Q: How does an antibody grip a mostly helical surface where arginines and acidic residues sit among hydrophobic side chains? The target is an Rrf2 family transcriptional regulator from Planctomycetota, and the binder is an antibody Fv.

Target sequence: MIQRRGQDEMKISAKTEYGCVAMLELASQYGVGEPVRIRRIAERHRVPPRFLVQILLQLKGAGLVTSVRGAAGGYYLAKPPQEVSLGEVMEVVDGSFTGEGRSCSASPDSPAVKVLLQTWQEVGAVQRRMLDDISLADLARLVERAKLVERAEEQGE

Starting Fv: VH: EVQLVESGGGLVQPGGSLRLSCAASGFTFGLYDIHWVRQAPGKGLEWVAYIYSSLNLKSYADSVKGRFTISADTSKNTAYLQMNSLRAEDTAVYYCAREMLNSGGAFGYWGQGTLVTVSS VL: DIQMTQSPSSLSASVGDRVTITCRASQSIGDELAWYQQKPGKAPKLLIYSASTLQSGVPSRFSGSRSGTDFTLTISSLQPEDFATYYCQQNYVGTNPFTFGQGTKVEIK

In silico complex, binder last:
């Protein structure tokens, strides 16, 4: 009998969470004109700085962020938020996230194993397509709506 | 095959109540904002309310605040509009609509509408 | 609140005519504007989103453009099926969402 724990939710590593949060912060600051500092992301979202340094280097290497050197330096998105998908970010931070290329330790010649691998591949492809359809711009709109609702509730409407 | 089907419209007296339903299919319900838009006879379109059910985010037009409540039952893929203290000016065809991803919030999908008549 | 001033309120045109409908936003909304077509007894249908992007399945005779806070829907050569009412809608997230223009009825001349 399957355990219900985690069956209804996607497994997301802490590193992947931090990468998505960092990218969303950069998306929210897109077009403001100033690079975003690592310390601001770390403090604002409670992300450990050592993970952030590693993640931002991966994202820069993939062409999703740009850095500026110096005391006034930081990071910003390399392209508009509507051109960056959630699936893209997750793949850069955790290349095996969608299950593409997954393997099975059991015999690859077994009909049962072949059926399972094909089924997992098909499910993973659907998942990846859904993630690729969600842009950072879509998520930024939702964040703004949540902030507006929260502000209205704090003010009594 | 995105589908939105409104129901629950009808004739109601001023001061009465009515609940509209928007049954959704063909998409993951919690990933999209669901809106209510109304159109009085011979008049233009008026946005009424939205819900983003996954985070219970809601907003209302000023004309309906305090009288209408939007809600959702994600297990049934259905959004609801509870309309209380109805007035003659609430008479309209009520549509539900869904936003389209990466469109700046455009309403790509609409139901057929349900008529609400508020009359003595 | 963002007001959308749509003009004209109605127009008469012949098949083959070029038709232009305008909306003006009371403040900057970027490209967060959509255009809809509505025929009597039917729900609205999305034509254009993000000011200028044509929705899938919409004929190429429809186009949208933006200049500052002025938005334009153009039908390059009016067809019999284009006689309808057209609405613009702002979708700007920064204020109270989703204001429609008053509508433009396009009628047979």

A: It has to pair the charges it covers while fitting against the nonpolar surface between them. Every structure and outcome here is computed rather than measured. HC and LC mark the antibody's heavy and light chains, each numbered sequentially, and residues without either label belong to the target.

At the start, HC Asp33 and HC Glu99 form salt bridges with Arg145, and LC Glu32 forms one with Arg141. CDR-H2 rests on Leu142, Arg145 and Ala146, while CDR-H3 reaches Gln82, Asp133, Ser135 and Asp138. Each mutant is built on, and compared with, the best design so far, called the reference.

Q: Does binding survive HC Tyr50→Trp intact?

A: Yes, and it is predicted to improve. In CDR-H2, the tyrosine lies against Arg145. The larger indole keeps that contact and also reaches Val149, so the gain plausibly comes from covering more nonpolar surface. This mutant becomes the reference.

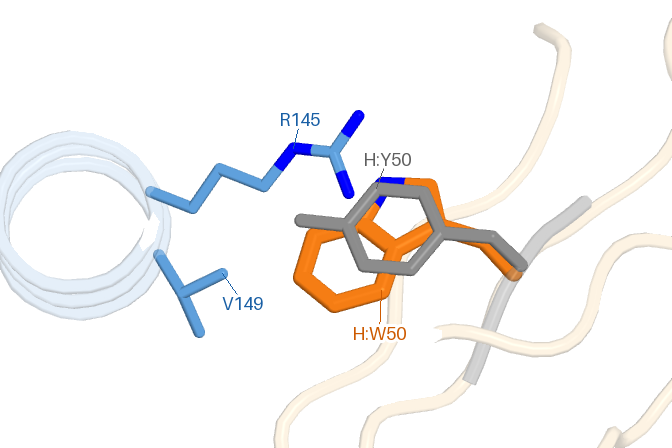
HC Tyr50→Trp beside Arg145 and Val149, with the old side chain gray, the new one orange and target residues blue. Here and below, any dashes link polar atoms that lie close in one sampled model; the text goes by what most predictions agree on, which may be fewer bonds.

Q: Is the HC Asn102→Trp + LC Phe98→Leu mutant a stronger binder?

A: No, it is predicted to be far weaker. HC Asn102, in CDR-H3, hydrogen-bonds to Ser135 and the Gln82 backbone, and through its own backbone to Asp138. LC Phe98, in CDR-L3, rests against Arg145. The mutant has no reliable modelled placement. Tryptophan probably suits that polar niche poorly, but the two changes cannot be separated.

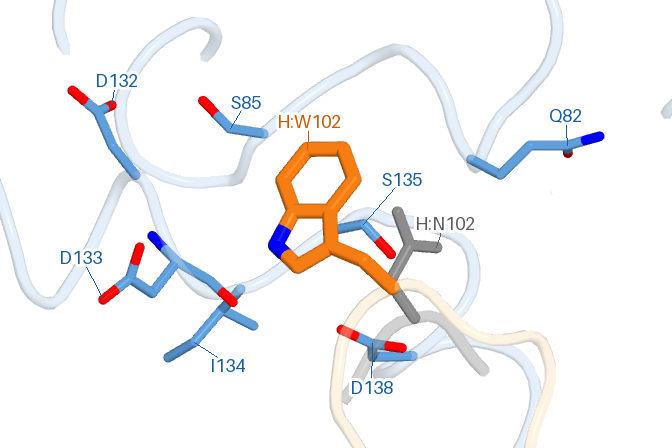
HC Asn102→Trp, with target residues including Gln82, Ser135 and Asp138.

Q: If HC Gly105→Asp + LC Phe98→Val were the only difference from the reference, would binding remain the same?

A: No, it would be expected to decrease. HC Gly105, in CDR-H3, only grazes Arg141, whereas the aspartate forms salt bridges with both Arg141 and Arg145. LC Asn91 also gains a hydrogen bond to Arg145. However, HC Glu99 loses its bridge to that arginine, and the valine lacks the phenyl ring's steady contact with it. The new pairings seem not to repay these losses.

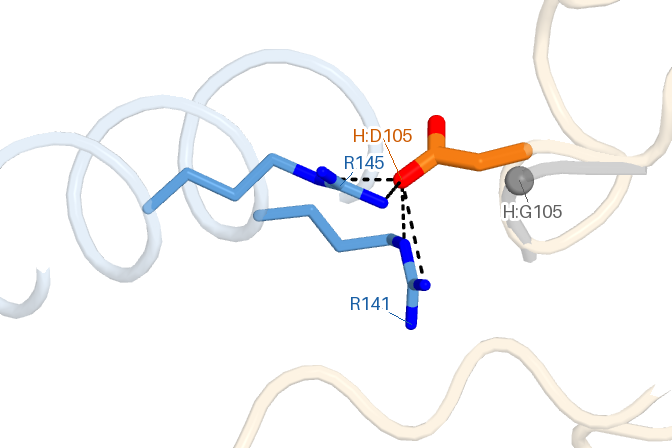
HC Gly105→Asp with Arg141 and Arg145.

Q: Does HC Gly104→Ser gain or lose affinity?

A: Neither; predicted affinity is conserved. This CDR-H3 glycine makes a backbone hydrogen bond to Arg141, which the serine merely brushes, and HC Leu101 loses contact with Ile134. The contacts do not explain why those losses cost so little. The reference stays.

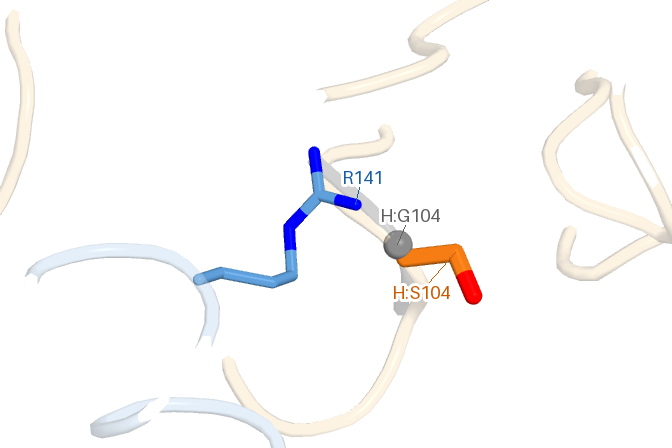
HC Gly104→Ser beside Arg141.

Q: Is binding preserved, improved or reduced following LC Phe98→Tyr?

A: Preserved, according to the prediction. The phenylalanine packs against Arg145, while the tyrosine, with its added hydroxyl, hydrogen-bonds to Arg141 and Arg145. Those bonds may only compensate for the water that the polar groups give up. The phenylalanine stays.

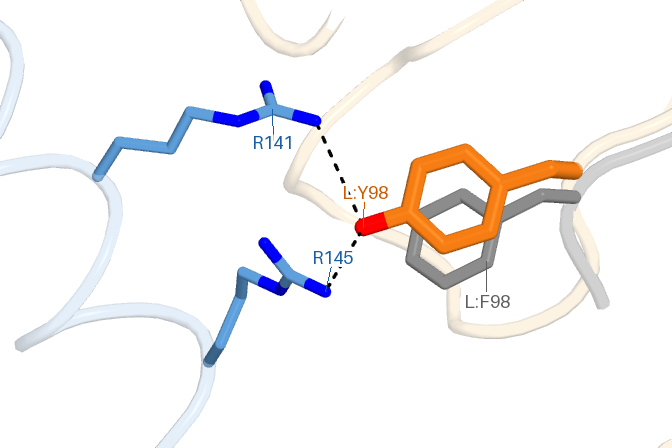
LC Phe98→Tyr with Arg141 and Arg145.

Q: How would you classify the effect of HC Asn102→Gly + LC Glu32→Gly on binding?

A: As a large predicted decrease. Glycine removes both the amide that bonds to Gln82 and Ser135 and the CDR-L1 carboxylate that pairs with Arg141, and no dependable complex emerges. Either loss, or the added loop flexibility, could be responsible.

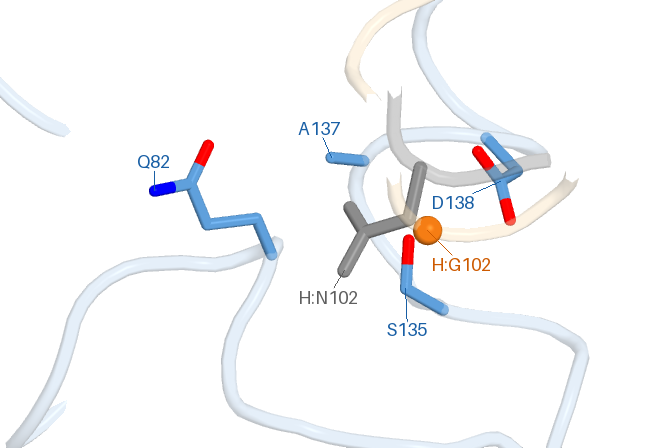
HC Asn102→Gly with Gln82, Ser135, Ala137 and Asp138.

Q: Does binding come through HC Asp33→Gln + HC Trp50→Tyr intact?

A: Yes, and the prediction is that it improves. In CDR-H1, the salt bridge to Arg145 gives way to a hydrogen bond, and the longer glutamine also packs against Leu142. The restored tyrosine keeps Arg145 but lets go of Val149.

This mutant differs from the start only by HC Gln33, so that gain over the start belongs to the glutamine. A neutral amide may fit better between an arginine and a leucine than a short carboxylate does. This is the new reference.

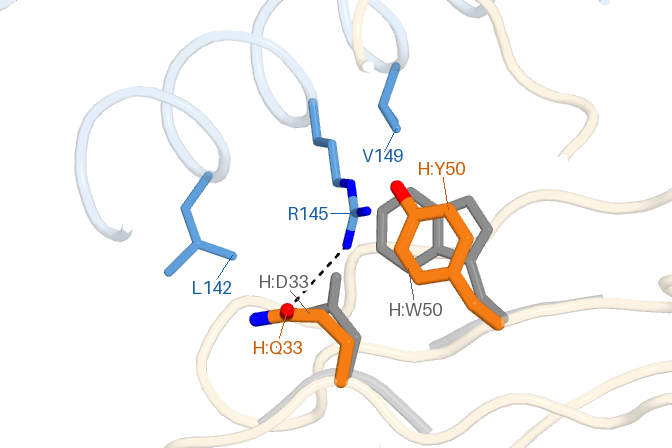
HC Asp33→Gln + HC Trp50→Tyr with Leu142, Arg145 and Val149.

Q: Does HC Gly105→Glu + LC Glu32→Leu make a stronger binder?

A: No, a much weaker one in the prediction. Leucine cannot keep the light chain's salt bridge to Arg141, and glutamate adds bulk and charge where glycine only skims that arginine. The complex is too uncertain to assign new contacts. Supplying an acid from another loop apparently does not make up for the lost one, though either change could do the damage.

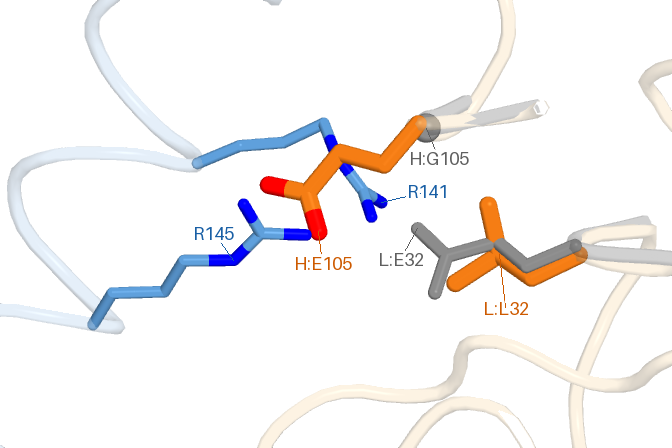
HC Gly105→Glu + LC Glu32→Leu, laid onto the earlier design's pose, with Arg141 and Arg145.

Q: With HC Met100→Gln + HC Gly104→Asn as the only difference, would binding remain the same?

A: No, it would be expected to increase. Both changes lie in CDR-H3. HC position 100 has no lasting target contact before or after, HC Asn104 retains the glycine's backbone hydrogen bond to Arg141, and LC Val93 loses a contact with Arg145. These contacts leave the gain unexplained, and neither change can be credited alone. Both enter the reference.

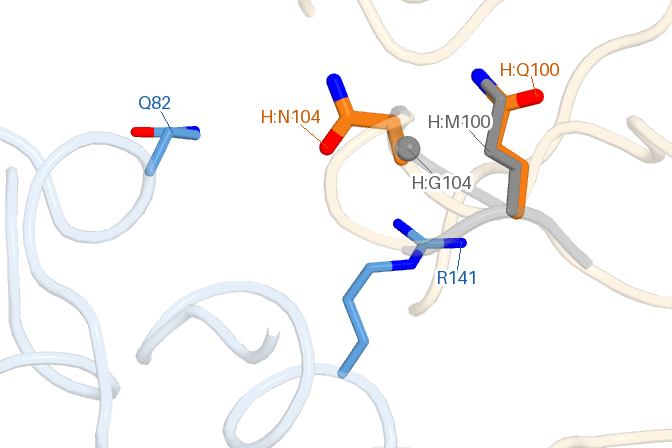
HC Met100→Gln + HC Gly104→Asn with Gln82 and Arg141.

Q: Is affinity gained or lost with HC Thr28→Val + HC Asn102→Asp?

A: Much of it is predicted to be lost. HC Thr28, in CDR-H1, makes only glancing contact with Met130, while HC Asn102 holds Gln82, Ser135 and Asp138. The mutant's placement is unreliable. Aspartate has nearly the shape of asparagine, but lacks its side-chain hydrogen-bond donor and would bring negative charge near Asp138. That makes it the likelier cause, although the valine is not ruled out.

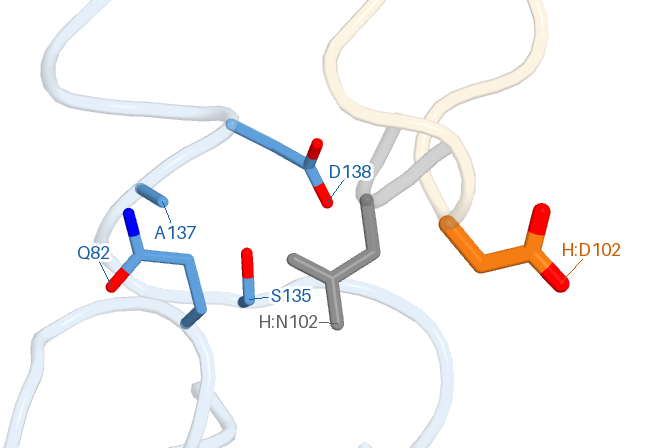
HC Asn102→Asp, laid onto the earlier design's pose, with Gln82, Ser135, Ala137 and Asp138.

Q: Does HC Leu57→Phe preserve, improve or reduce binding?

A: It reduces predicted binding. This CDR-H2 leucine sits against Ala146, and the phenylalanine spreads over Arg145, Ala146 and Val149. Wider contact does not account for the decline; perhaps a rigid ring fits this stretch of helix less comfortably. The leucine stays.

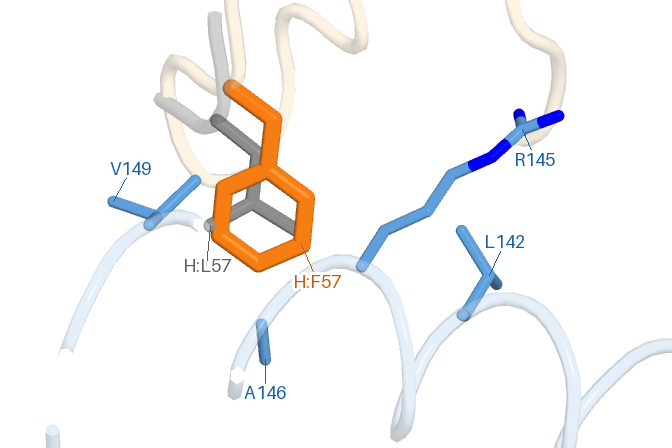
HC Leu57→Phe with Leu142, Arg145, Ala146 and Val149.

Q: Would you class binding after HC Leu101→Arg as increased, decreased or unchanged?

A: Increased, as modelled. The CDR-H3 leucine packs against Asp133, Ile134 and Asp138, a largely acidic patch. Arginine trades that packing for a salt bridge with Asp133, and a positive charge probably suits these surroundings better than a hydrocarbon. The mutant becomes the reference.

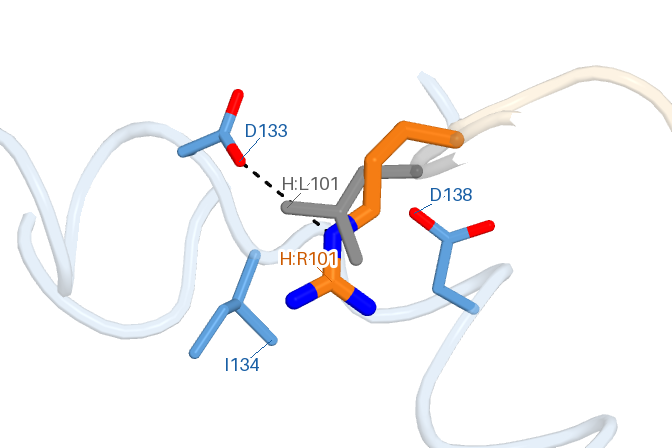
HC Leu101→Arg with Asp133, Ile134 and Asp138.

Q: Does binding survive HC Ser53→Ala?

A: Yes, it is predicted to remain intact. Neither side chain at this CDR-H2 position engages the target consistently, so the hydroxyl appears dispensable. HC Leu57 picks up contact with Arg145, to no clear benefit, and the change is not kept.

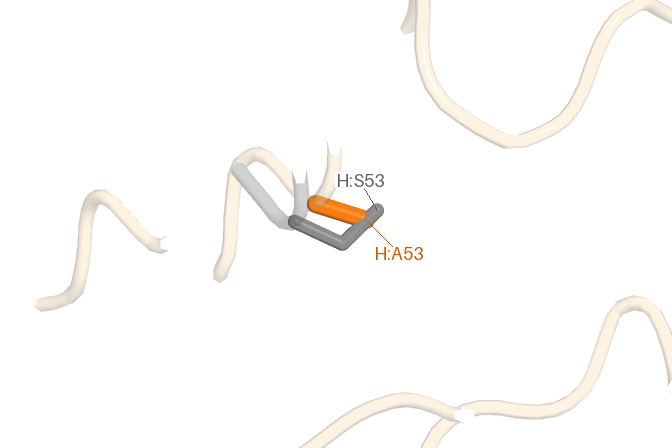
HC Ser53→Ala, with no target residue close enough to be drawn.

Q: Is the LC Pro97→Lys mutant a stronger binder?

A: No, it is expected to bind about as well. Neither proline nor lysine at this CDR-L3 position holds on to the target. Elsewhere, HC Leu55 gains packing with Leu142, HC Asn104 a hydrogen bond to Arg141, and LC Asn91 a backbone hydrogen bond to Arg145. These may be small readjustments with little net value. The proline stays.

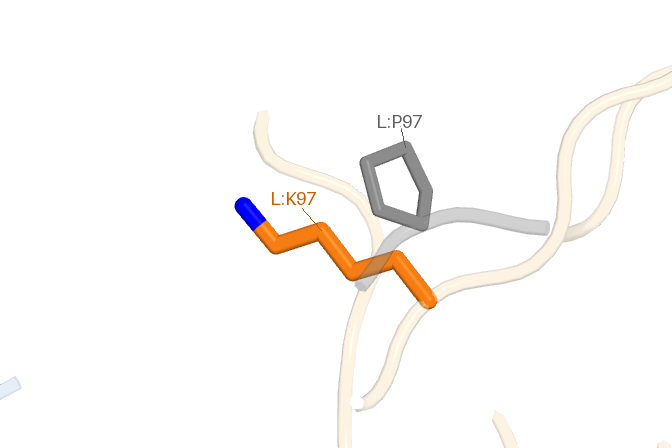
LC Pro97→Lys, with no target residue near enough to appear.

Q: If only HC Arg101→Ile differed from the reference, would binding stay the same?

A: No, predicted binding would fall. The salt bridge to Asp133 disappears, and isoleucine makes only faint contact with Asp133 and Asp138. Both leucine and isoleucine trail arginine here, which supports the inference that this patch favors a charged partner. The arginine stays.

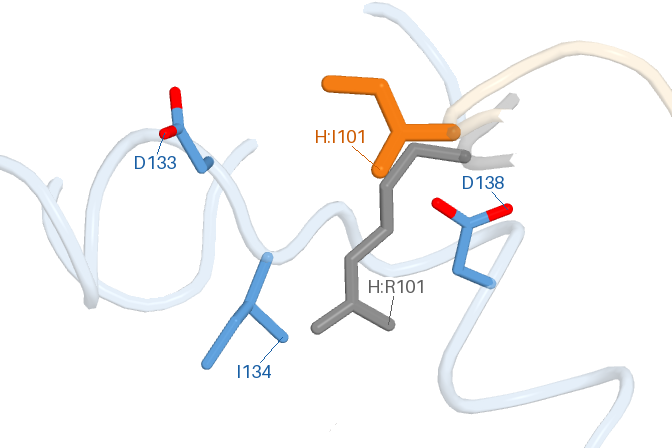
HC Arg101→Ile with Asp133, Ile134 and Asp138.

Q: Does HC Tyr32→His + HC Ser53→Ala gain or lose affinity?

A: Neither; computed affinity holds about level. In CDR-H1, the tyrosine hydrogen-bonds to Asp133, which the shorter histidine scarcely reaches. The alanine again has no steady contact and makes little difference on its own. The tyrosine's bond therefore seems expendable, perhaps because HC Arg101 already engages Asp133. Neither change is kept.

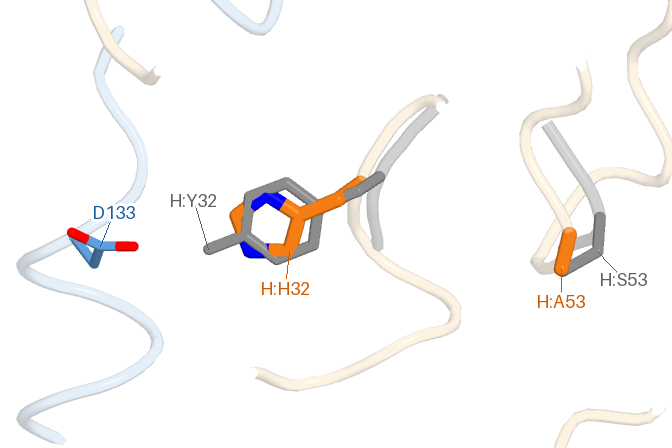
HC Tyr32→His + HC Ser53→Ala, with Asp133.

Q: Is binding preserved, improved or reduced by LC Val93→Phe?

A: Reduced, in the prediction. The CDR-L3 valine packs against Arg141 and Glu144, and phenylalanine meets the same partners, so the contacts offer no clear explanation. The ring may be too bulky between these charged side chains. The valine stays.

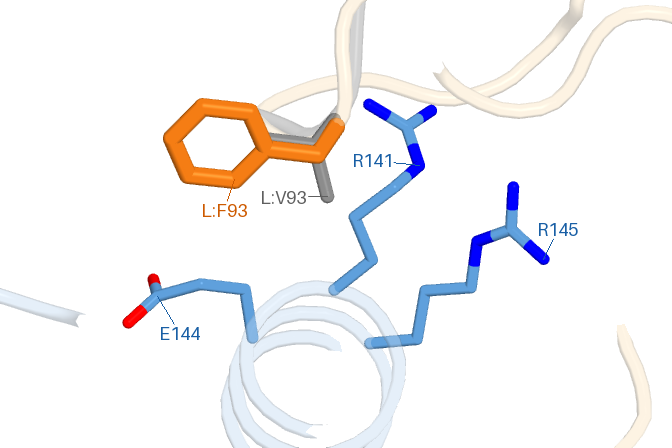
LC Val93→Phe with Arg141, Glu144 and Arg145.

Q: Which design is best overall?

A: The one carrying HC Asp33→Gln + HC Met100→Gln + HC Leu101→Arg + HC Gly104→Asn, with the light chain unchanged. It is predicted to bind far better than the start, and its interface is modelled with confidence.

Final Fv: VH: EVQLVESGGGLVQPGGSLRLSCAASGFTFGLYQIHWVRQAPGKGLEWVAYIYSSLNLKSYADSVKGRFTISADTSKNTAYLQMNSLRAEDTAVYYCAREQRNSNGAFGYWGQGTLVTVSS VL: DIQMTQSPSSLSASVGDRVTITCRASQSIGDELAWYQQKPGKAPKLLIYSASTLQSGVPSRFSGSRSGTDFTLTISSLQPEDFATYYCQQNYVGTNPFTFGQGTKVEIK

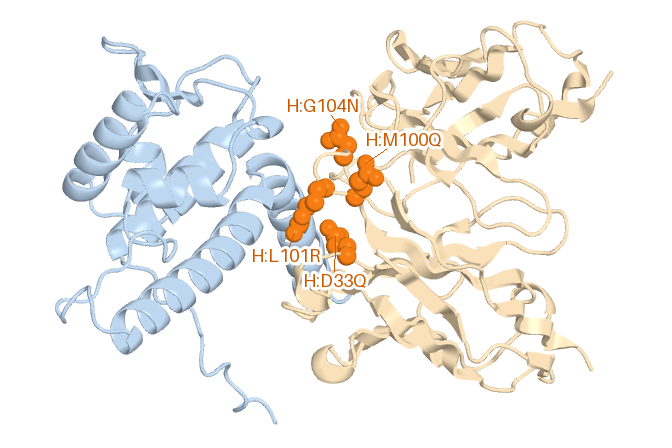
The whole final complex, with the target pale blue, the binder pale orange and side chains that differ from the start as orange spheres.

Q: What does this target want from a binder?

A: The predictions favor a positive side chain at HC 101 to pair with Asp133, and a small neutral amide at HC 102 to hydrogen-bond with Gln82 and Ser135. Arg141 is held by the acid of LC Glu32 and by the backbones of HC Asn104 and LC Asn91. Every mutant replacing HC Asn102 or LC Glu32 fares far worse, though each also carries a second change.

Around Arg145, the predictions favor aromatic rings at HC 50 and LC 98. Glutamine is preferred to aspartate at HC 33, although its contacts are not prominent in the final model. HC Tyr52 covers Leu142, while moderate aliphatic side chains suit HC 57, against Ala146 and Val149, and LC 93, against Arg141 and Glu144. HC Gln100 and HC Asn104 are supported only as a pair.

The predictions argue against phenylalanine at HC 57 or LC 93 and against aliphatic residues at HC 101. Acids at HC 105 also look unpromising, though they appear only alongside other changes. On this surface, extra contacts alone do not reliably improve predicted binding; each side chain's size and charge need to suit the patch it faces.